# Designing a minibinder for dihydroorotate oxidase's electron-transfer subunit

The target was the electron-transfer subunit of bacterial dihydroorotate oxidase (dihydroorotate dehydrogenase B).

Target sequence: MNEFSSFDQPVMMKIDKIIDESNGTKSFMFRHKLDYDPGQFIMVWLPGIDEKPFAVSYLEDDFFGITVLERGKFTKLLHKMKPGDRIGIRGPFGHGYSFPDSIKNGKGGACVIGGGCGMASVTVLIERLQENNPTILMGASTSTSLFFKNRYKDITLFTDDGSEGIKGYPTDVLEDLHNQHKYDIIYTCGPEIMMSKVYEFCKKHDIQFEASLERYMKCGIGICGQCVCDGQMVCKDGPVFDLQALSKMDDFGKYSLLKSGKRVSLNEYADWRSC

Starting binder: MREQLRKLREAVEHVKRHPVPTYSVMYYLWRAEVLYDAVAASDDPDAPAILAELADIIRFFEGVLERAAQ

Structure prediction before any mutation:
């Protein structure tokens, strides 16, 4: 009888399969049921190394997967692992994306905007929205940062440098798209600057809006304070926030916290996200 | 911090009374070290007492792992 739980301790799960998604990006599959809502996250623990949050990018009744960009020490070690190796999984945690009645009925218009690594956070959401035939926009700095581009037929790709898809930002086309197809809700995950621009657009046009704030979340249960944005703990109160919640955040789109608790600009924050 | 310290106390008592997998003890130790660093960086007036207790908890889990390695 295993009734004791002190910390939602990890379940050591075997990697079932690894998929090469693009240059430097792999997905890791686990043959394990996970009761997951789009926009939640799990914590991946490598014993003796660290524990990091990941969105679930693949979800079926009897398996799930995460998508990992090789960037720093933790992700480099994870990329060296093989099927059959075990890693610790805790979760899911957090408050995921919501589905307004117009979306649930299959008639409402939805737009999903993913940026960079944030695309991994919206794949399950896109699949939940299939009946709504959502507009899918994906932006990145360059083509090698575009994940899942072959996963959806109707995805519109943007790169800052024009190396693939449209040169520019997904935000460049929002006015034209909305004029052609009125959206009830726009869902986002990606660079906080991108999400703040979509936020301003939705505020201007009175469109429902949800964003996933991917601040570093060390504890997964709201004790360390590393994931705070204007008094909201991303790991506990979010990571998905609606327009009303975001309107109360002065730091949104501008600042985040280092592991020390010091406030830094988002450019500085990006420099410290690697382990 | 108080809630996580309470949970670590419970984990210590559980490990004393029950066999647990080595990876669970490794995880408890890691969580204790994380909390120690967070408390050490804080301005909490109770931090010295909390750090002293966490040091004892860390030593306990380290001892368990050392015995398991033999």
């Amino acid at each position: 009888m295993n009734e004791f739980s002190s910390f939602d301790q990890p379940v050591m799960m075997k990697i079932d399969k690894i998929i090469d998604e693009s240059n430097g990006t792999k997905s890791f599959m686990f043959r394990h049921k996970l009761d997951y809502d789009p926009g939640q996250f799990i914590m991946v623990w490598l014993p003796g190394i660290d524990e990091k949050p990941f969105a679930v990018s693949y979800l079926e009744d009897d398996f799930f997967g995460i998508t990992v960009l090789e960037r720093g020490k933790f992700t480099k070690l994870l990329h060296k692992m093989k099927p059959g190796d075990r890693i610790g999984i805790r979760g899911p945690f957090g408050h995921g994306y919501s589905f307004p009645d117009s979306i649930k009925n299959g008639k409402g218009g939805a737009c999903v905007i993913g940026g960079g690594c944030g695309m991994a956070s919206v794949t399950v959401l896109i699949e939940r929205l299939q009946e709504n035939n959502p507009t899918i926009l994906m932006g990145a700095s360059t083509s090698t940062s575009l994940f899942f581009k072959n996963r959806y037929k109707d995805i519109t790709l943007f790169t800052d440098d024009g190396s693939e898809g449209i040169k520019g930002y997904p935000t460049d086309v929002l006015e034209d798209l909305h004029n052609q197809h009125k959206y009830d809700i726009i869902y986002t995950c990606g660079p906080e600057i991108m999400m703040s621009k979509v936020y301003e657009f939705c505020k201007k046009h009175d469109i429902q809006f949800e964003a996933s704030l991917e601040r570093y979340m060390k504890c997964g249960i709201g004790i360390c304070g590393q994931c705070v944005c204007d008094g909201q703990m991303v790991c506990k109160d979010g990571p998905v926030f609606d327009l009303q919640a975001l309107s109360k955040m002065d730091d949104f789109g501008k600042y985040s916290l280092l592991k020390s608790g010091k406030r830094v600009s988002l450019n500085e924050y990006a420099d410290w996200r690697s382990c | 911090m108080r809630e996580q310290l309470r949970k670590l106390r419970e984990a210590v008592e559980h490990v004393k009374r029950h066999p647990v997998p080595t990876y669970s003890v490794m995880y408890y130790l890691w969580r204790a070290e994380v909390l120690y660093d967070a408390v050490a960086a804080s301005d909490d007036p109770d931090a010295p007492a909390i750090l002293a207790e966490l040091a004892d908890i860390i030593r306990f889990f380290e001892g368990v792992l050392e015995r398991a390695a033999q």

All structures and binding effects described here were inferred by computation, not observed in experiments.

## Helices 1 and 2 at the target's F7 and W45

Introduced into the starting design, K7S+Y23I produced a predicted loss in binding. The binder's K7, in helix 1, had rested against target S6 and F7, and its Y23, in helix 2, against target M12 and W45. Smaller side chains may not have reached these partners, but the candidate could not be placed reliably.

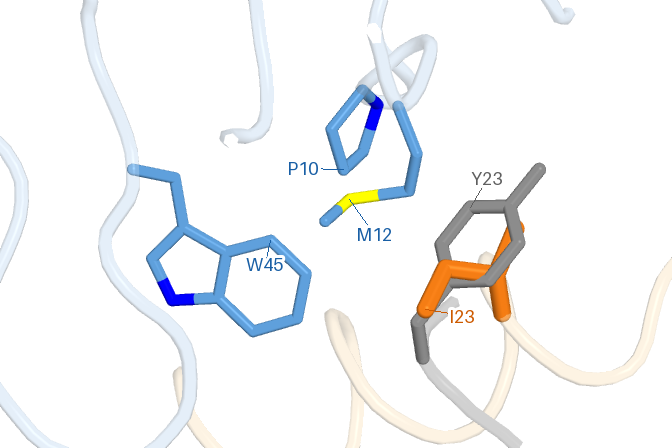
Y23I near target P10, M12 and W45, with the old side chain gray, the new one orange and target residues blue. Throughout, dashed lines are the polar contacts of just the one model drawn; the text goes by what most predictions agree on, which may be fewer bonds.

With K7I+A11W+H14D in helix 1, what we saw was looser modelled binding. Besides replacing K7, this put a bulky ring where A11 had grazed target F4 and S6, and a charge where H14 had leaned on F4. Crowding or an acid beside that ring could have hurt, though no dependable pose emerged.

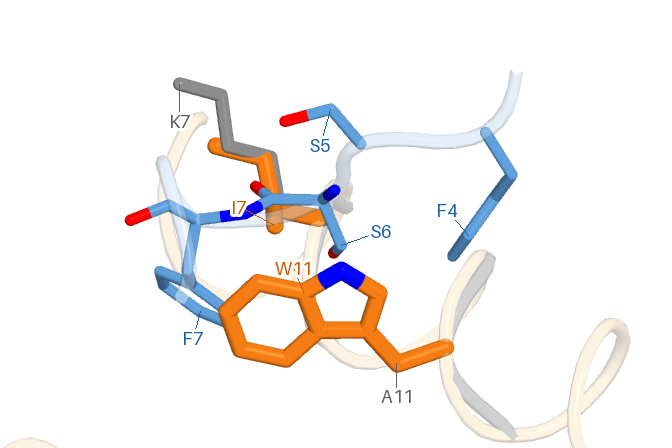
K7I+A11W overlaid on the earlier pose, beside target F4, S5, S6 and F7.

Prediction placed L8I+Y23H below the starting design. L8, in helix 1, had contacted target F7, and isoleucine branches closer to the backbone. Histidine offered target M12 and W45 a smaller, more polar ring. With the binding mode uncertain, either swap could have been responsible.

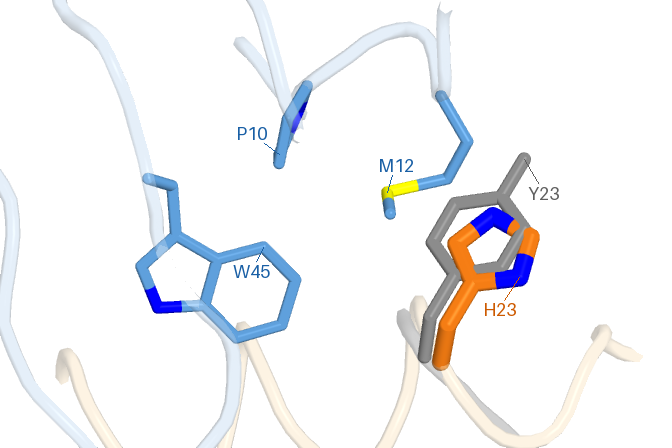
Y23H beside target P10, M12 and W45.

Introduced into helix 2, Y27I+W30R lowered predicted binding. Y27 had nestled among target P10, W45, E51 and R90, hydrogen bonding to E51 and R90, which isoleucine's side chain cannot do. W30 had lain against target D50 and E51. Arginine might seem suited to those acids, but this candidate had no trustworthy pose.

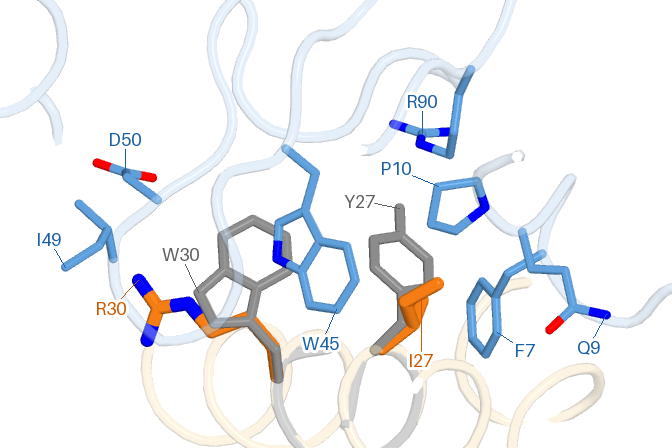
Y27I+W30R overlaid on the earlier pose, near target P10, W45, D50 and R90.

With L8Y+E10M in helix 1, computed binding held steady, so the starting design stayed. L8 had met target F7 and E10 had brushed target F4, while neither replacement made lasting contact. The binder shifted and its W30 settled against target W45, perhaps offsetting the loss.

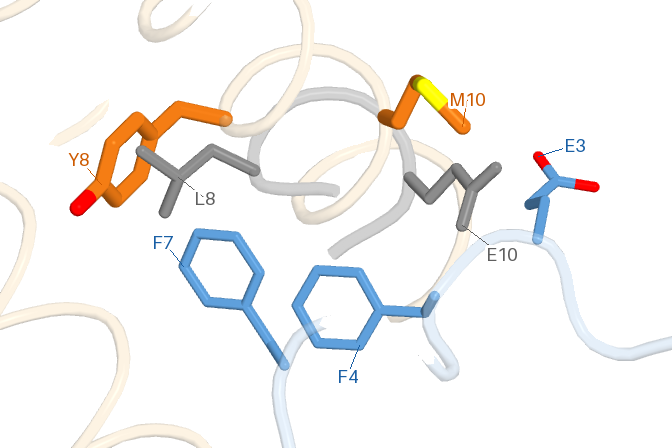
L8Y+E10M near target E3, F4 and F7.

## Helix 2 and its neighbours around the target's Q9, E51 and R90

Modelling placed S24Q+Y28M above the starting design, making it the best design so far. Both original helix 2 residues had hydrogen bonded to target Q9, and Y28 had also lain against target F7. Now Q24 rested on Q9, M28 covered target F4 and F7, and the binder's A11 closed onto F4. Better nonpolar fit apparently outweighed the lost hydrogen bonds, though neither swap was tested alone.

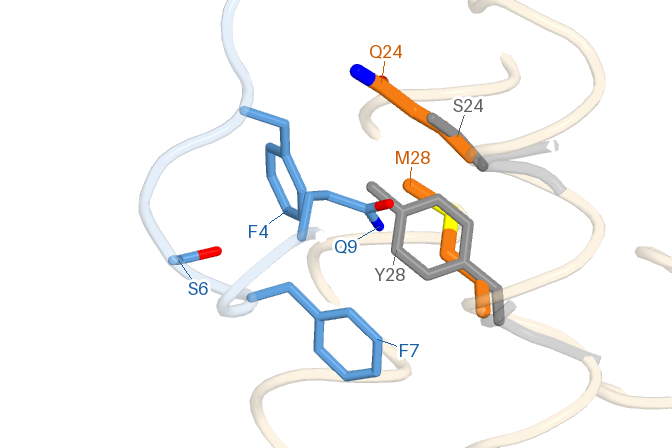
S24Q+Y28M beside target F4, S6, F7 and Q9.

Added to that design, W30F+A55S produced a predicted loss in binding and left the pose uncertain. A55, in helix 3, had no regular partner on the target, whereas W30 had met target D50 and E51. That made W30F the likelier cause, since phenylalanine is smaller and offers those acids no hydrogen bond donor.

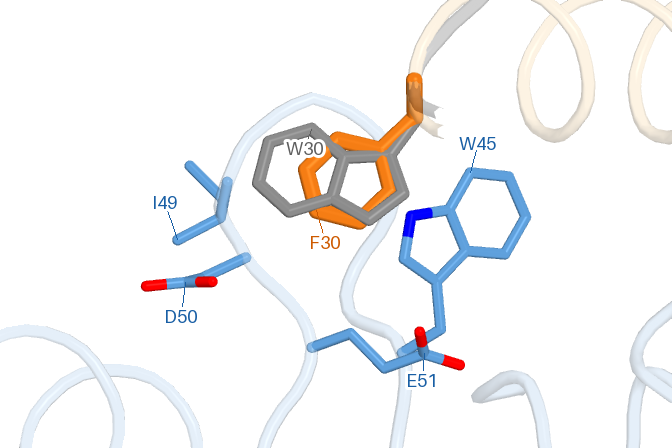
W30F overlaid on the earlier pose, beside target W45, I49, D50 and E51.

With Q4N+M28Q, expected binding stayed about the same, and neither swap was kept. In helix 1, N4 retained Q4's contact with target I223. Q28 only skimmed the rings M28 had covered, and the binder's L8 and R31 lost their packing against target F7. In possible compensation, its A11 reached F7, while R31 hydrogen bonded to the F7 backbone and was no longer near the target's positive R90.

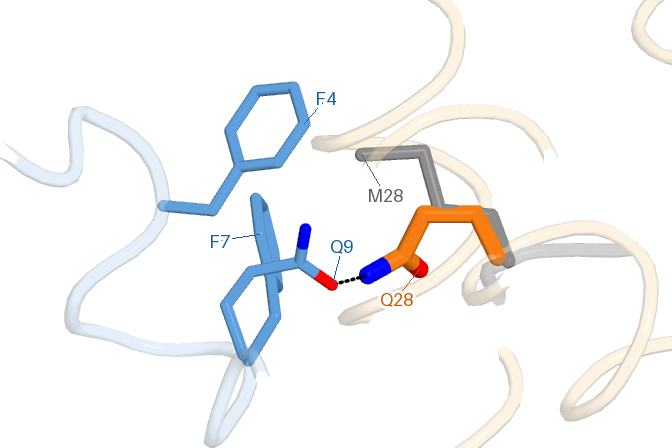
M28Q beside target F4, F7 and Q9.

Prediction put L8H+R31E far below the best design so far. L8 and helix 2's R31 had both pressed against target F7. Reversing the charge near target R90 looked attractive on paper, but both swaps may have weakened the nonpolar cover around F7. No reliable pose was available to check this.

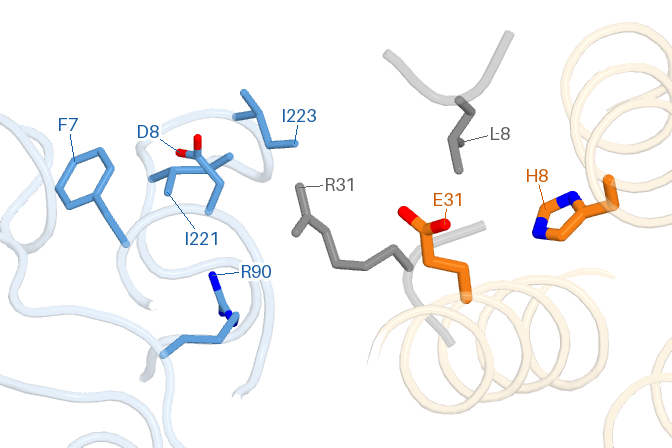
L8H+R31E near target F7, D8, R90, I221 and I223.

## The target's N-terminus and strands

Introduced into the best design so far, H14F+Y23E produced a predicted gain and was carried forward. Where H14 had met only target F4, F14 spread across N2, E3 and F4, and the binder's H18 also reached N2. E23 kept tyrosine's contact with target M12 and added a salt bridge to target R86. Broader packing, the charge pair or both could explain the gain.

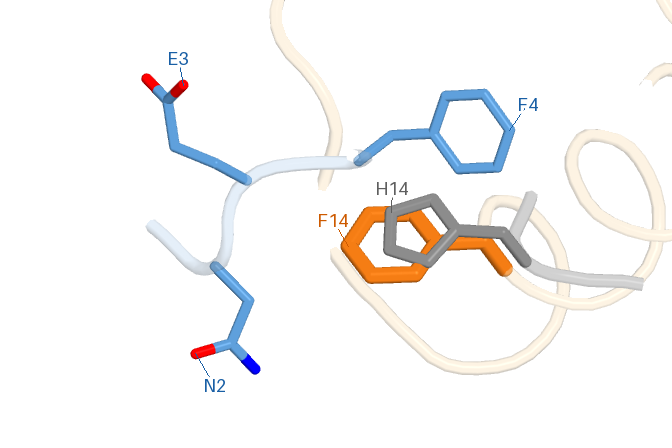
H14F against target N2, E3 and F4.

With P19D+W30H added, we saw tighter modelled binding, and both swaps stayed. In the binder's loop, P19 had grazed target M1, and D19 merely grazed target N2. H30 gave up tryptophan's contact with target I49, kept W45, D50 and E51, and gained a hydrogen bond to E51. A compact polar ring plausibly suited this acidic patch, although D19 may have contributed.

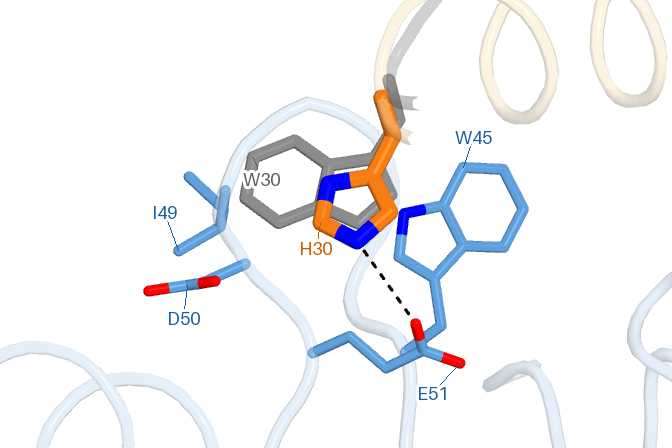
W30H beside target W45, I49, D50 and E51.

The calculations placed E10R+E23P far below this new design. E10 had by now come to rest on target F4 and hydrogen bond to target S6, but R10 hardly reached S6. P23 lost target M12 and the R86 salt bridge, only brushing W45, and the binder's F14 slipped off target N2. Both losses probably mattered, and proline may also have altered the local backbone.

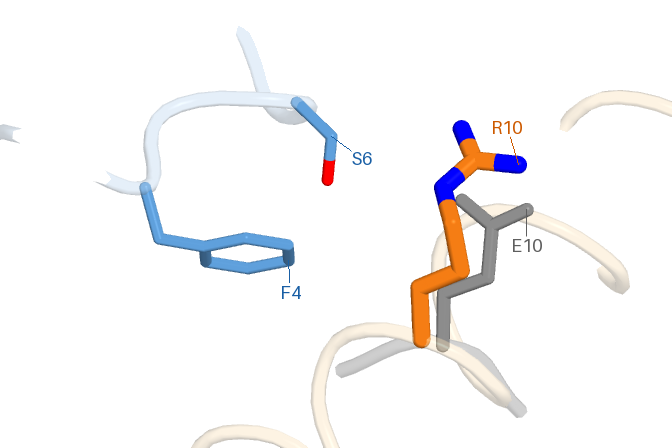
E10R near target F4 and S6.

Introduced into the same design, E23Q+R31K produced a large predicted loss, with no convincing pose. Both swaps looked conservative, yet glutamine lacks the charge that had paired with target R86, and lysine lacks arginine's flat end group, which may have suited target F7. Their separate costs remained unknown.

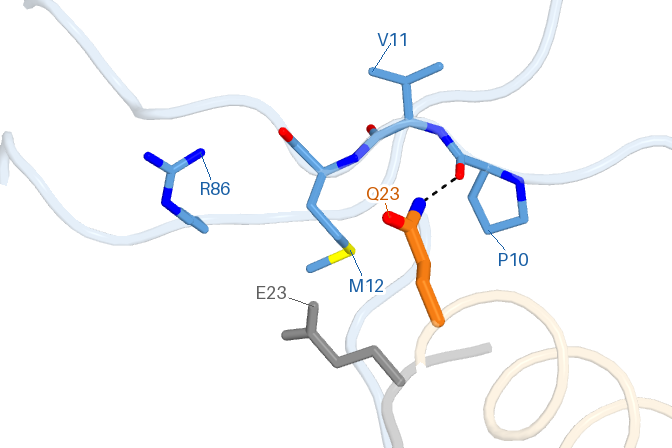
E23Q near target P10, V11, M12 and R86.

## Around the target's I223 loop

With Q4E+A55S, predicted binding was steady, and the candidate was set aside. Q4 had been touching target I221 and I223, while E4 kept only I223. Position 55 still made no persistent contact. The I221 contact therefore seemed dispensable.

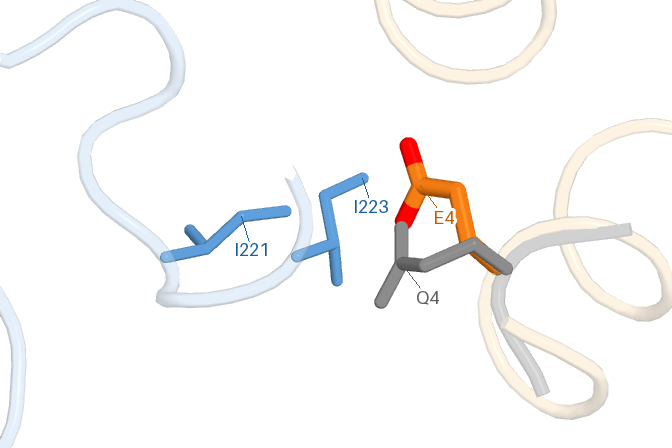
Q4E beside target I221 and I223.

Modelling placed Q4E+V20T+E33K above the best design so far, and all three swaps were kept. E4 again held target I223 and lost I221. Neither binder position 20, in the loop, nor 33, in helix 2, consistently touched the target before or after. Since Q4E had brought no gain alongside A55S, V20T or E33K may have helped indirectly, but the contacts did not explain how.

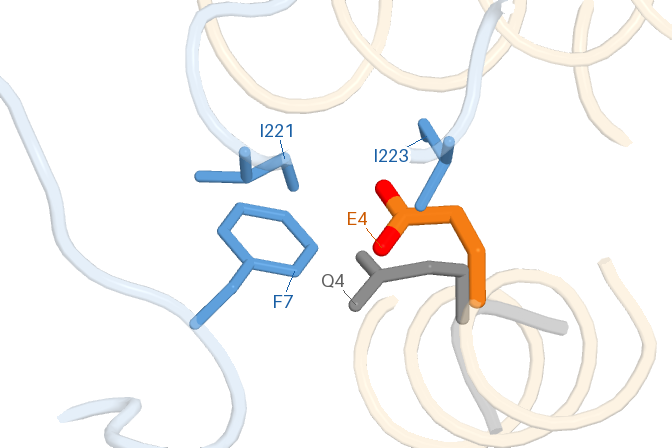
Q4E near target F7, I221 and I223.

Introduced into that design, K7V+V34Q produced a large loss in computed binding. V7 kept lysine's contacts with target S6 and F7 and added F4. In helix 2, V34 had skimmed target C219, whereas Q34 leaned on target I223. These contacts gave no clear reason for the drop, although an amide against a nonpolar side chain could have been costly.

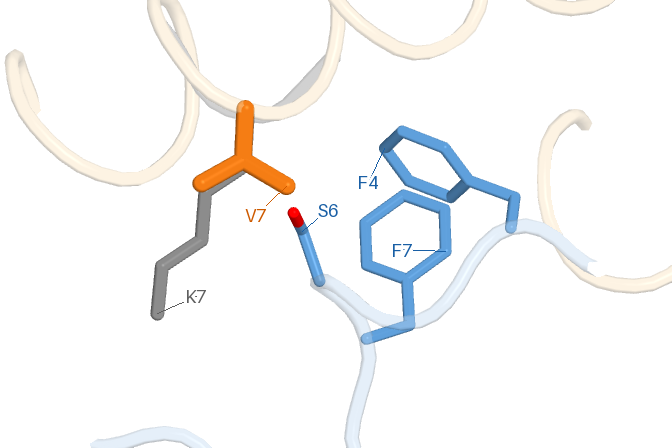
K7V beside target F4, S6 and F7.

## The interface as a whole

The best design overall carried Q4E+H14F+P19D+V20T+Y23E+S24Q+Y28M+W30H+E33K. It was predicted to bind far better than the start, with a confidently modelled interface.

Final binder: MREELRKLREAVEFVKRHDTPTEQVMYMLHRAKVLYDAVAASDDPDAPAILAELADIIRFFEGVLERAAQ

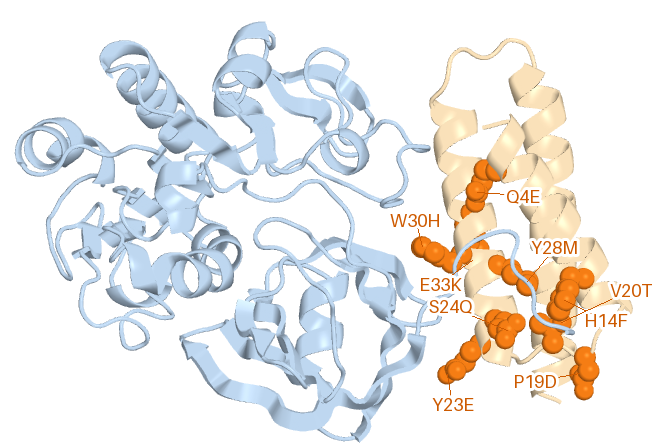
The final complex, with the target pale blue, the binder pale orange and side chains that differ from the start as orange spheres.

The predictions favored a binder that covered the target's F4 and F7 with nonpolar surface. That came from binder L8, A11, F14 and M28 and the long side chains of K7 and R31. Alongside them, E10 hydrogen bonded to target S6 and Q24 rested on target Q9.

Against the target's strands, they favored specific polar partners on helix 2: an acid at 23 for target R86, tyrosine at 27 for target E51 and R90, and histidine at 30 for E51, with nonpolar M26 against target W45 and P47. The final model also had salt bridges from binder R31 to target D8 and from binder D37 to target K218. Binder position 4, against target I223, tolerated glutamine, asparagine or glutamate.

The predictions argued against replacing binder K7, Y27 or R31, removing the acid at 10 or 23 once it had a partner, or putting phenylalanine or arginine at 30. Each warning rests on candidates with several swaps, so the cost of any one is an inference. Neither a conservative swap nor an extra contact ensured that predicted binding would hold.